# Editing a minibinder against chorismate mutase

The target was a bacterial chorismate mutase.

Target sequence: MTPCASLDEVRHHIDRIDRQLVALIAERGGYVAQAAGFKRSADEVAASQRVAQVLDKVRALAQQQGASPEVVTAVWQAMIEAFIREEHAQWQAQAK

Starting binder: SARAEAIKYLRIIDEYGFIFYVASSPGKKEAYKRKFIDALREYAVVVGYPPEKAEELVRRIENMSFEEFKEALKNLRIEGDKLYILGYEIEFPQ

Backbone model:
């Protein structure tokens, strides 16, 4: 982490990071959508069990990276809920 | 067919459990716990599960707090037309 000389410099780095995060969220969303296409295979684990596993993994990653596990877990839960809300809306539109 | 209907209800159960699990609002959690229970009842009827056992399971879930139900859902399993929840194994009779 680079020490900053001004608030403007801090905001510049945050803006750069926000652009990277949005790109990663978009990429993650694409792979999650692909996973939905494979969920009906014979060896299916319930979605609630998979989310619990994902949250455990990101909590562990937060600890490894020196990030707050509570913050990271809250962010991932909110992100997953937002994607479900979007998926649900698309399903209703397709059902006519 | 009865097996196709069972698989349909299992997909619904899976979806409602998932939405409950990640929902942040108590109102949404309550709504989707109710929807989960309703779908579970339909699935139990379709597979011919003993009605007294189905009611026992439903009452157990109804009496759970949101946190208790969330913990139960961590171990929810669906294999083909079979459902495993809270130590109950729900399937077509042999």
């Amino acid at each position: 982490m680079t020490p900053c000389a001004s608030l403007d410099e801090v905001r510049h780095h945050i803006d750069r990071i926000d652009r990277q995060l949005v790109a990663l969220i978009a990429e993650r969303g694409g792979y999650v959508a692909q996973a939905a296409g494979f969920k009906r295979s014979a060896d299916e684990v319930a979605a609630s069990q998979r989310v619990a596993q994902v949250l455990d993994k990101v909590r562990a990653l937060a600890q490894q990276q020196g990030a707050s596990p509570e913050v990271v877990t809250a962010v991932w839960q909110a992100m997953i809920e937002a994607f479900i809300r979007e998926e649900h809306a698309q399903w209703q539109a397709q059902a006519k | 067919s009865a097996r196709a209907e069972a698989i349909k209800y299992l997909r619904i159960i899976d979806e409602y459990g998932f939405i409950f699990y990640v929902a942040s609002s108590p109102g949404k959690k309550e709504a989707y716990k109710r929807k989960f229970i309703d779908a579970l009842r339909e699935y139990a009827v379709v597979v011919g599960y003993p009605p007294e056992k189905a009611e026992e399971l439903v009452r157990r879930i109804e009496n759970m707090s949101f946190e208790e139900f969330k913990e139960a859902l961590k171990n929810l399993r669906i294999e083909g037309d079979k459902l495993y929840i809270l130590g109950y194994e729900i399937e077509f009779p042999q």

Nothing here was measured; every structure and outcome is a computed prediction.

## R to Q at position 11, L to I at position 76

In predicted binding, the mutant with Q11 and I76 fell far short of the starting design, the first incumbent. Binder R11, in the first helix, had sat near the like-charged target R40, while binder loop residue L76 had rested against target A46. The mutant could not be placed reliably, and neither edit could be blamed alone.

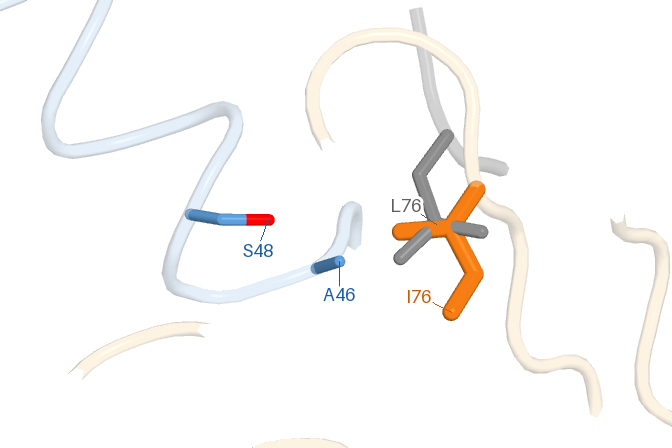
L to I at position 76 beside target A46 and S48, with the old side chain gray, the new one orange and target residues blue. These views use one predicted model apiece and draw its polar contacts as dashes; the text counts only contacts that most of the models share.

## F to W at position 18, S to N at position 24

With W18 and N24, the complex was predicted to form far less readily. Binder F18, in the first helix, had nestled among target A47, V51, I80 and I84, and loop residue S24 had hydrogen-bonded to target E81. Tryptophan may have been too bulky, though no dependable model emerged to show it.

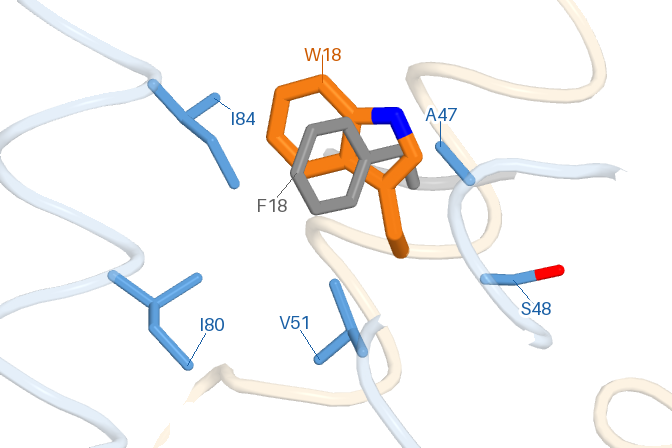
F to W at position 18, with target A47, V51, I80 and I84.

## K to T at position 74, I to K at position 78

Introducing T74 and K78 appeared to leave predicted affinity much lower. K74, in the binder's fourth helix, had leaned on target A52, while I78, in its first strand, had only grazed target E44. Threonine may have lacked lysine's reach, but the mutant's placement was too uncertain to tell.

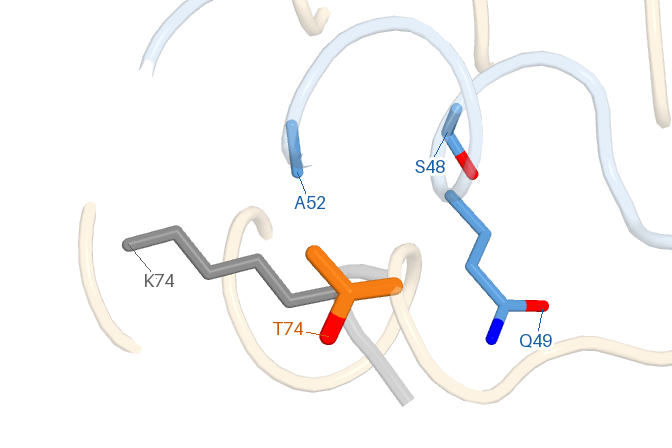
K to T at position 74, with target S48, Q49 and A52.

## L to F at position 73, I to L at position 78

Modelled binding deteriorated sharply with F73 and L78, and no trustworthy arrangement was found. Binder L73, in the fourth helix, had hydrogen-bonded to target S48 through its backbone, which phenylalanine could in principle also do, and binder I78 had hardly met the target. These contacts did not explain the loss.

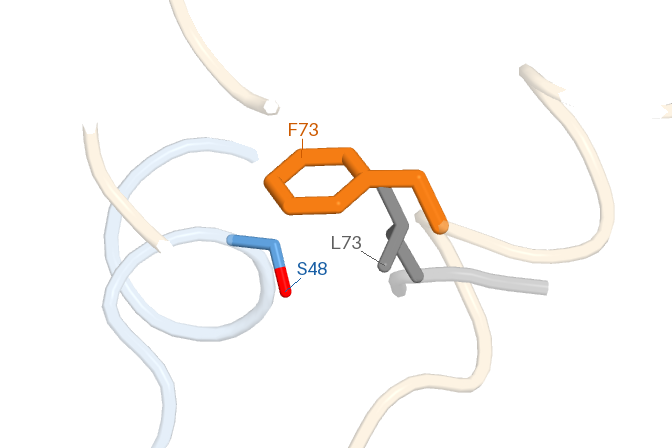
L to F at position 73, with target S48.

## F to G at position 18, S to R at position 24

The mutant carrying G18 and R24 was predicted to perform better and became the incumbent. Glycine kept only glancing contact with the patch phenylalanine had covered. Arginine traded serine's hydrogen bonds to target E81 for contact with target A74 and Q77.

Elsewhere, binder V22 lost target I84, but binder K8, R11 and I12 all gained target W91. Removing the ring may have let the helix settle differently, although neither edit was tested alone.

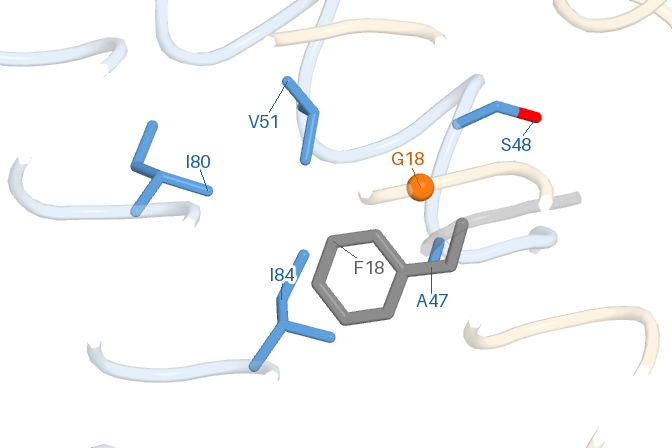
F to G at position 18, with target A47, S48, V51, I80 and I84.

## I to Q at position 19, L to A at position 76

The Q19 and A76 mutant badly underperformed the incumbent in computed binding. Binder I19, in the first helix, had lain against target E81 and I84, and binder L76 against target A46. Both edits reduced hydrophobic surface, a plausible cost, though there was no reliable structure to inspect.

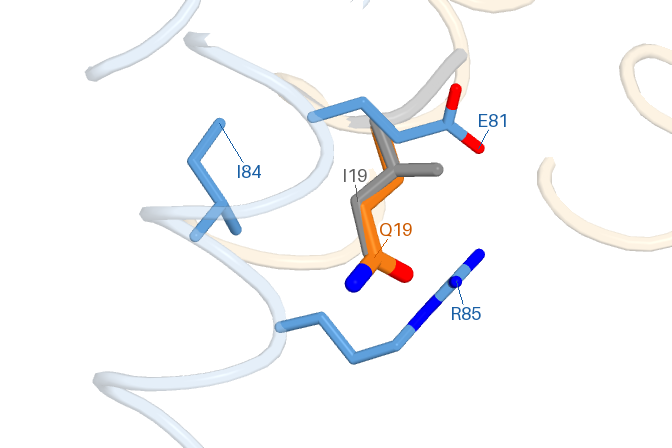
I to Q at position 19, with target E81, I84 and R85.

## K to Y at position 8, E to K at position 79

With Y8 and K79, the complex was expected to form about as readily, and the incumbent stayed. Tyrosine, in the first helix, met target W91 as lysine had. In the first strand, K79 made a salt bridge to target E44 where glutamate had lacked a steady partner. An extra charge pair thus brought the mutant no evident net gain.

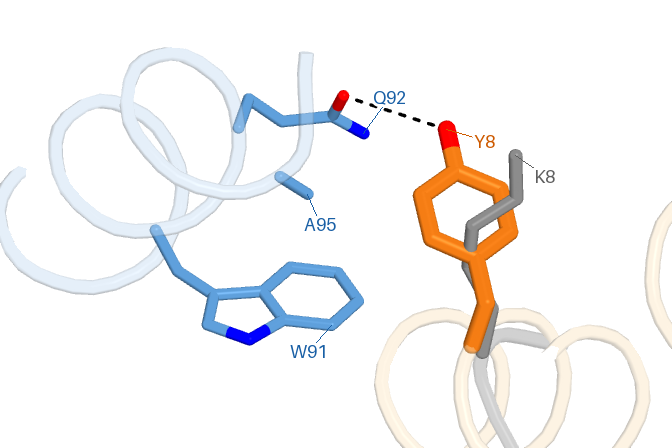
K to Y at position 8, with target W91, Q92 and A95.

## E to L at position 15, K to E at position 28

Together, L15 and E28 seemed to lower predicted affinity. The binder sat differently, with its position 15 exchanging a hydrogen bond to target H88 for contact with target I80 and E81, while keeping I84. Binder K28, in the second helix, had formed a salt bridge with target E81; E28 merely brushed target Q77. Reversing that charge may have encouraged the shift.

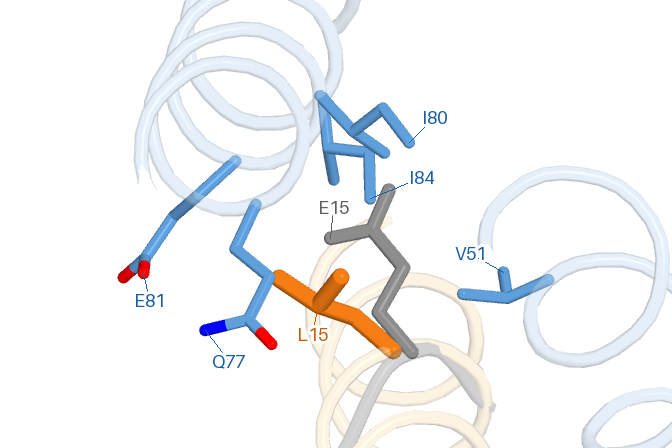
E to L at position 15, with the old binder laid onto the new pose near target I80, E81 and I84.

## I to Y at position 12

Predicted binding improved with Y12 alone, making this mutant the incumbent. Like isoleucine, the first-helix tyrosine lay against target W91, but it also hydrogen-bonded to target Q92. Farther away, the backbone of binder K74 gained a hydrogen bond to target Q49. Either bond may have helped.

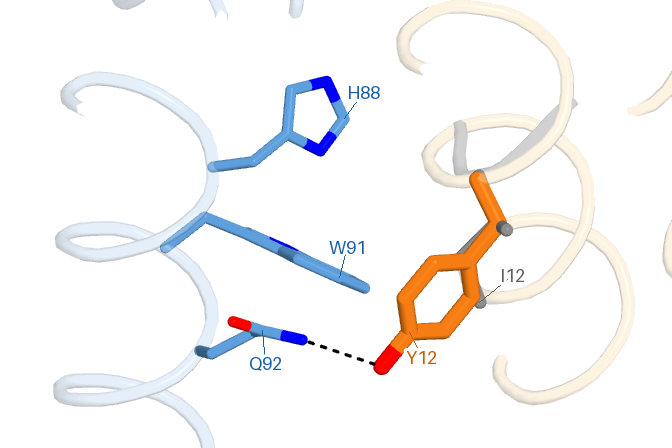
I to Y at position 12, with target H88, W91 and Q92.

## V to Y at position 22

The Y22 mutant was predicted to perform far worse than the incumbent. Valine, late in the binder's first helix, had fitted against target Q77, I80 and E81. No convincing complex emerged with tyrosine, perhaps because its ring needed more room than the site offered.

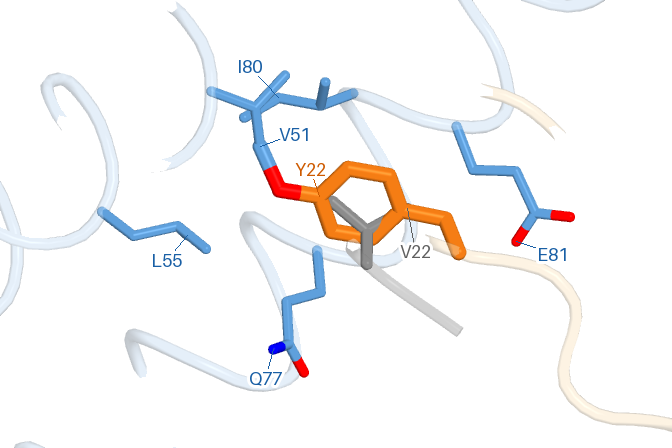
V to Y at position 22, with target Q77, I80 and E81.

## V to S at position 22

The S22 mutant also trailed far behind in modelled binding. Of valine's partners, serine kept only target E81. Binder Y21 lost target L55 and binder K74 lost its bond to target Q49, while gains at target E87, H88 and Q92 did not compensate. Taken with tyrosine, this suggested that position 22 needed a compact, nonpolar side chain.

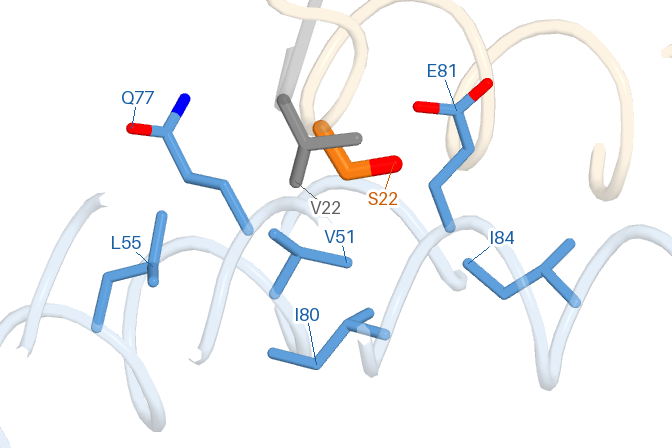
V to S at position 22, with target L55, Q77, I80 and E81.

## R to H at position 11, I to R at position 78

With H11 and R78, the complex was predicted to form less readily. Histidine retained arginine's contact with target W91, and binder R78 only skimmed target D43 and E44. Binder Y16 gained target H88, but binder K8 lost target W91, Y12 its bond to target Q92, and Y21 its contact with target S48. The cost may have been spread along the helix.

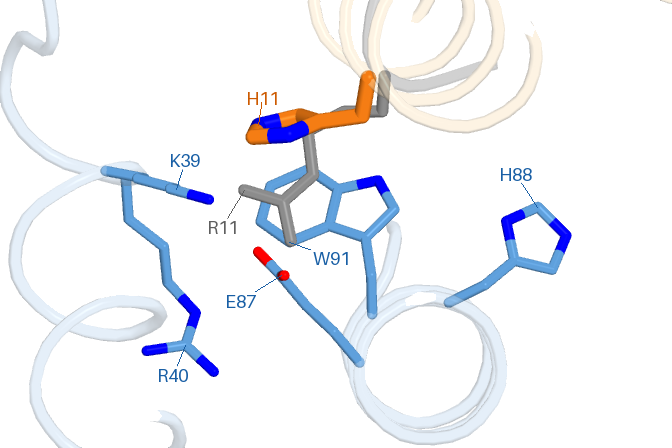
R to H at position 11, with target R40, E87, H88 and W91.

## Y to L at position 12, E to V at position 15

The pairing of L12 and V15 appeared to raise computed affinity, and both were carried forward. Leucine stayed against target W91 and valine against target H88, although the hydrogen bonds to target Q92 and H88 vanished, as did position 15's contact with target I84. Nonpolar contact with these rings apparently sufficed, so tyrosine's hydrogen bond had not been essential.

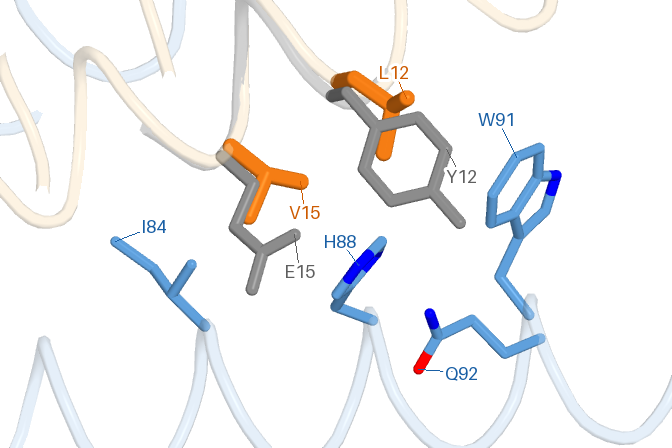
Y to L at position 12 and E to V at position 15, with target I84, H88, W91 and Q92.

## R to I at position 11, D to V at position 14

Expected binding dropped steeply with I11 and V14. In the incumbent's first helix, R11 formed a salt bridge with target E87, and D14 hydrogen-bonded to the backbone of target A47. Neither nonpolar replacement could supply those interactions, which may be why the mutant found no well-defined position.

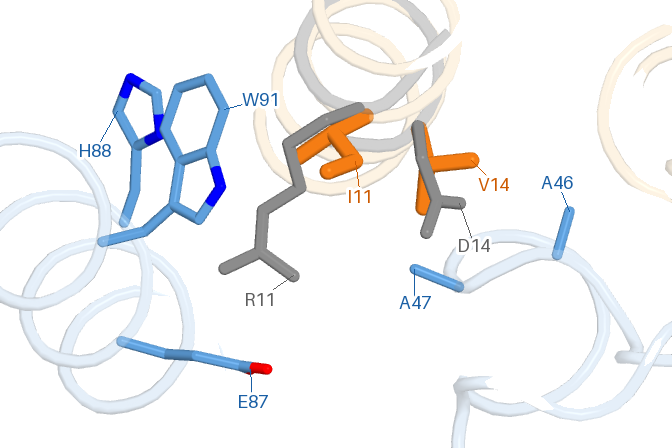
R to I at position 11 and D to V at position 14, laid onto the earlier design's pose near target A47, E87 and W91.

## G to A at position 17, Y to R at position 21

The A17 and R21 mutant was predicted to fare much worse against the target. In the binder's first helix, G17 had just reached target S48, while Y21 had covered target S48, V51, A52 and L55. A charge may have suited that largely nonpolar patch poorly, or alanine may have crowded it; the model was too uncertain to decide.

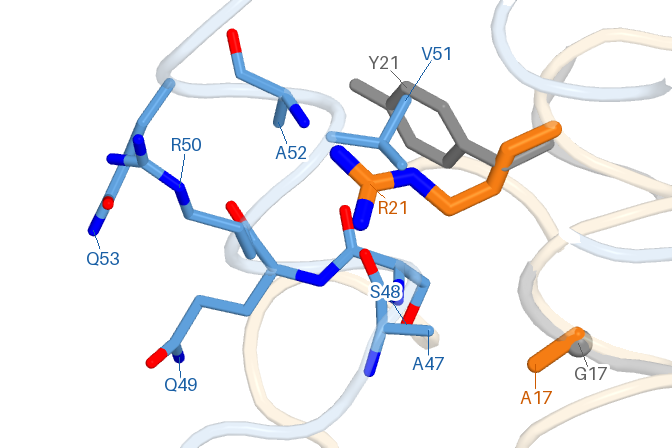
Y to R at position 21 and G to A at position 17, laid onto the earlier design's pose near target S48, V51 and A52.

## R to K at position 11, Y to M at position 21

The K11 and M21 mutant outperformed the incumbent in predicted binding and replaced it. Lysine kept the salt bridge to target E87 and contact with target W91, and added target H88. Methionine, flexible and nonpolar, held target S48, V51 and A52 but gave up L55. Binder K28 no longer pressed against target E81, though their salt bridge survived. Either edit could have driven the gain.

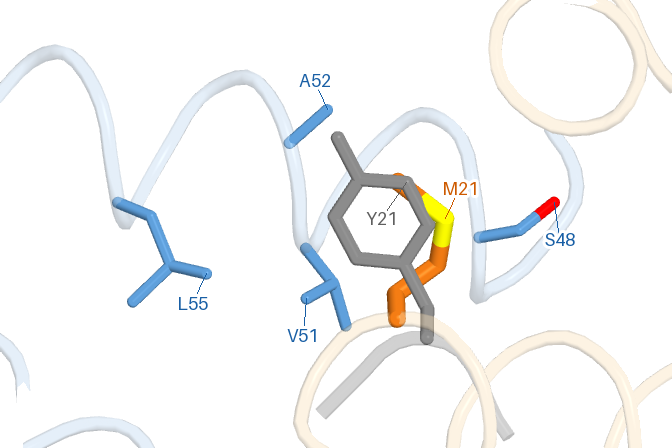
Y to M at position 21, with target S48, V51, A52 and L55.

## The resulting design

That last mutant was the best overall, with predicted binding far above the start. It carried K11, L12, V15, G18, M21 and R24.

Final binder: SARAEAIKYLKLIDVYGGIFMVARSPGKKEAYKRKFIDALREYAVVVGYPPEKAEELVRRIENMSFEEFKEALKNLRIEGDKLYILGYEIEFPQ

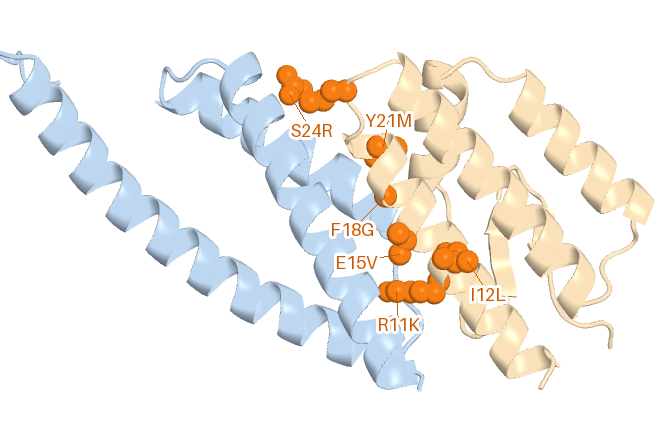
The whole final complex, with the target pale blue, the binder pale orange and side chains that differ from the start as orange spheres.

## What the predictions favored

The binder's first helix carried most of the interface. The predictions favored compact, nonpolar valine at position 22 against target I80, the clearest lesson because it rested on single edits. Paired edits pointed to hydrophobic side chains at 15, 19 and 21, lysine or arginine at 11 near target E87 and W91, aspartate at 14 for the backbone of target A47, and glycine at 18 together with arginine at 24. Position 12 accepted tyrosine or leucine, though it was not among the final design's steady contacts.

Beyond that helix, the predictions favored keeping binder K28 opposite target E81, and binder L73, K74 and L76 along target A46 to A52. They argued against tyrosine or serine at 22 and, less certainly, against extra bulk at 18, a charge at 21, and removing the charged partners of target E81 and E87.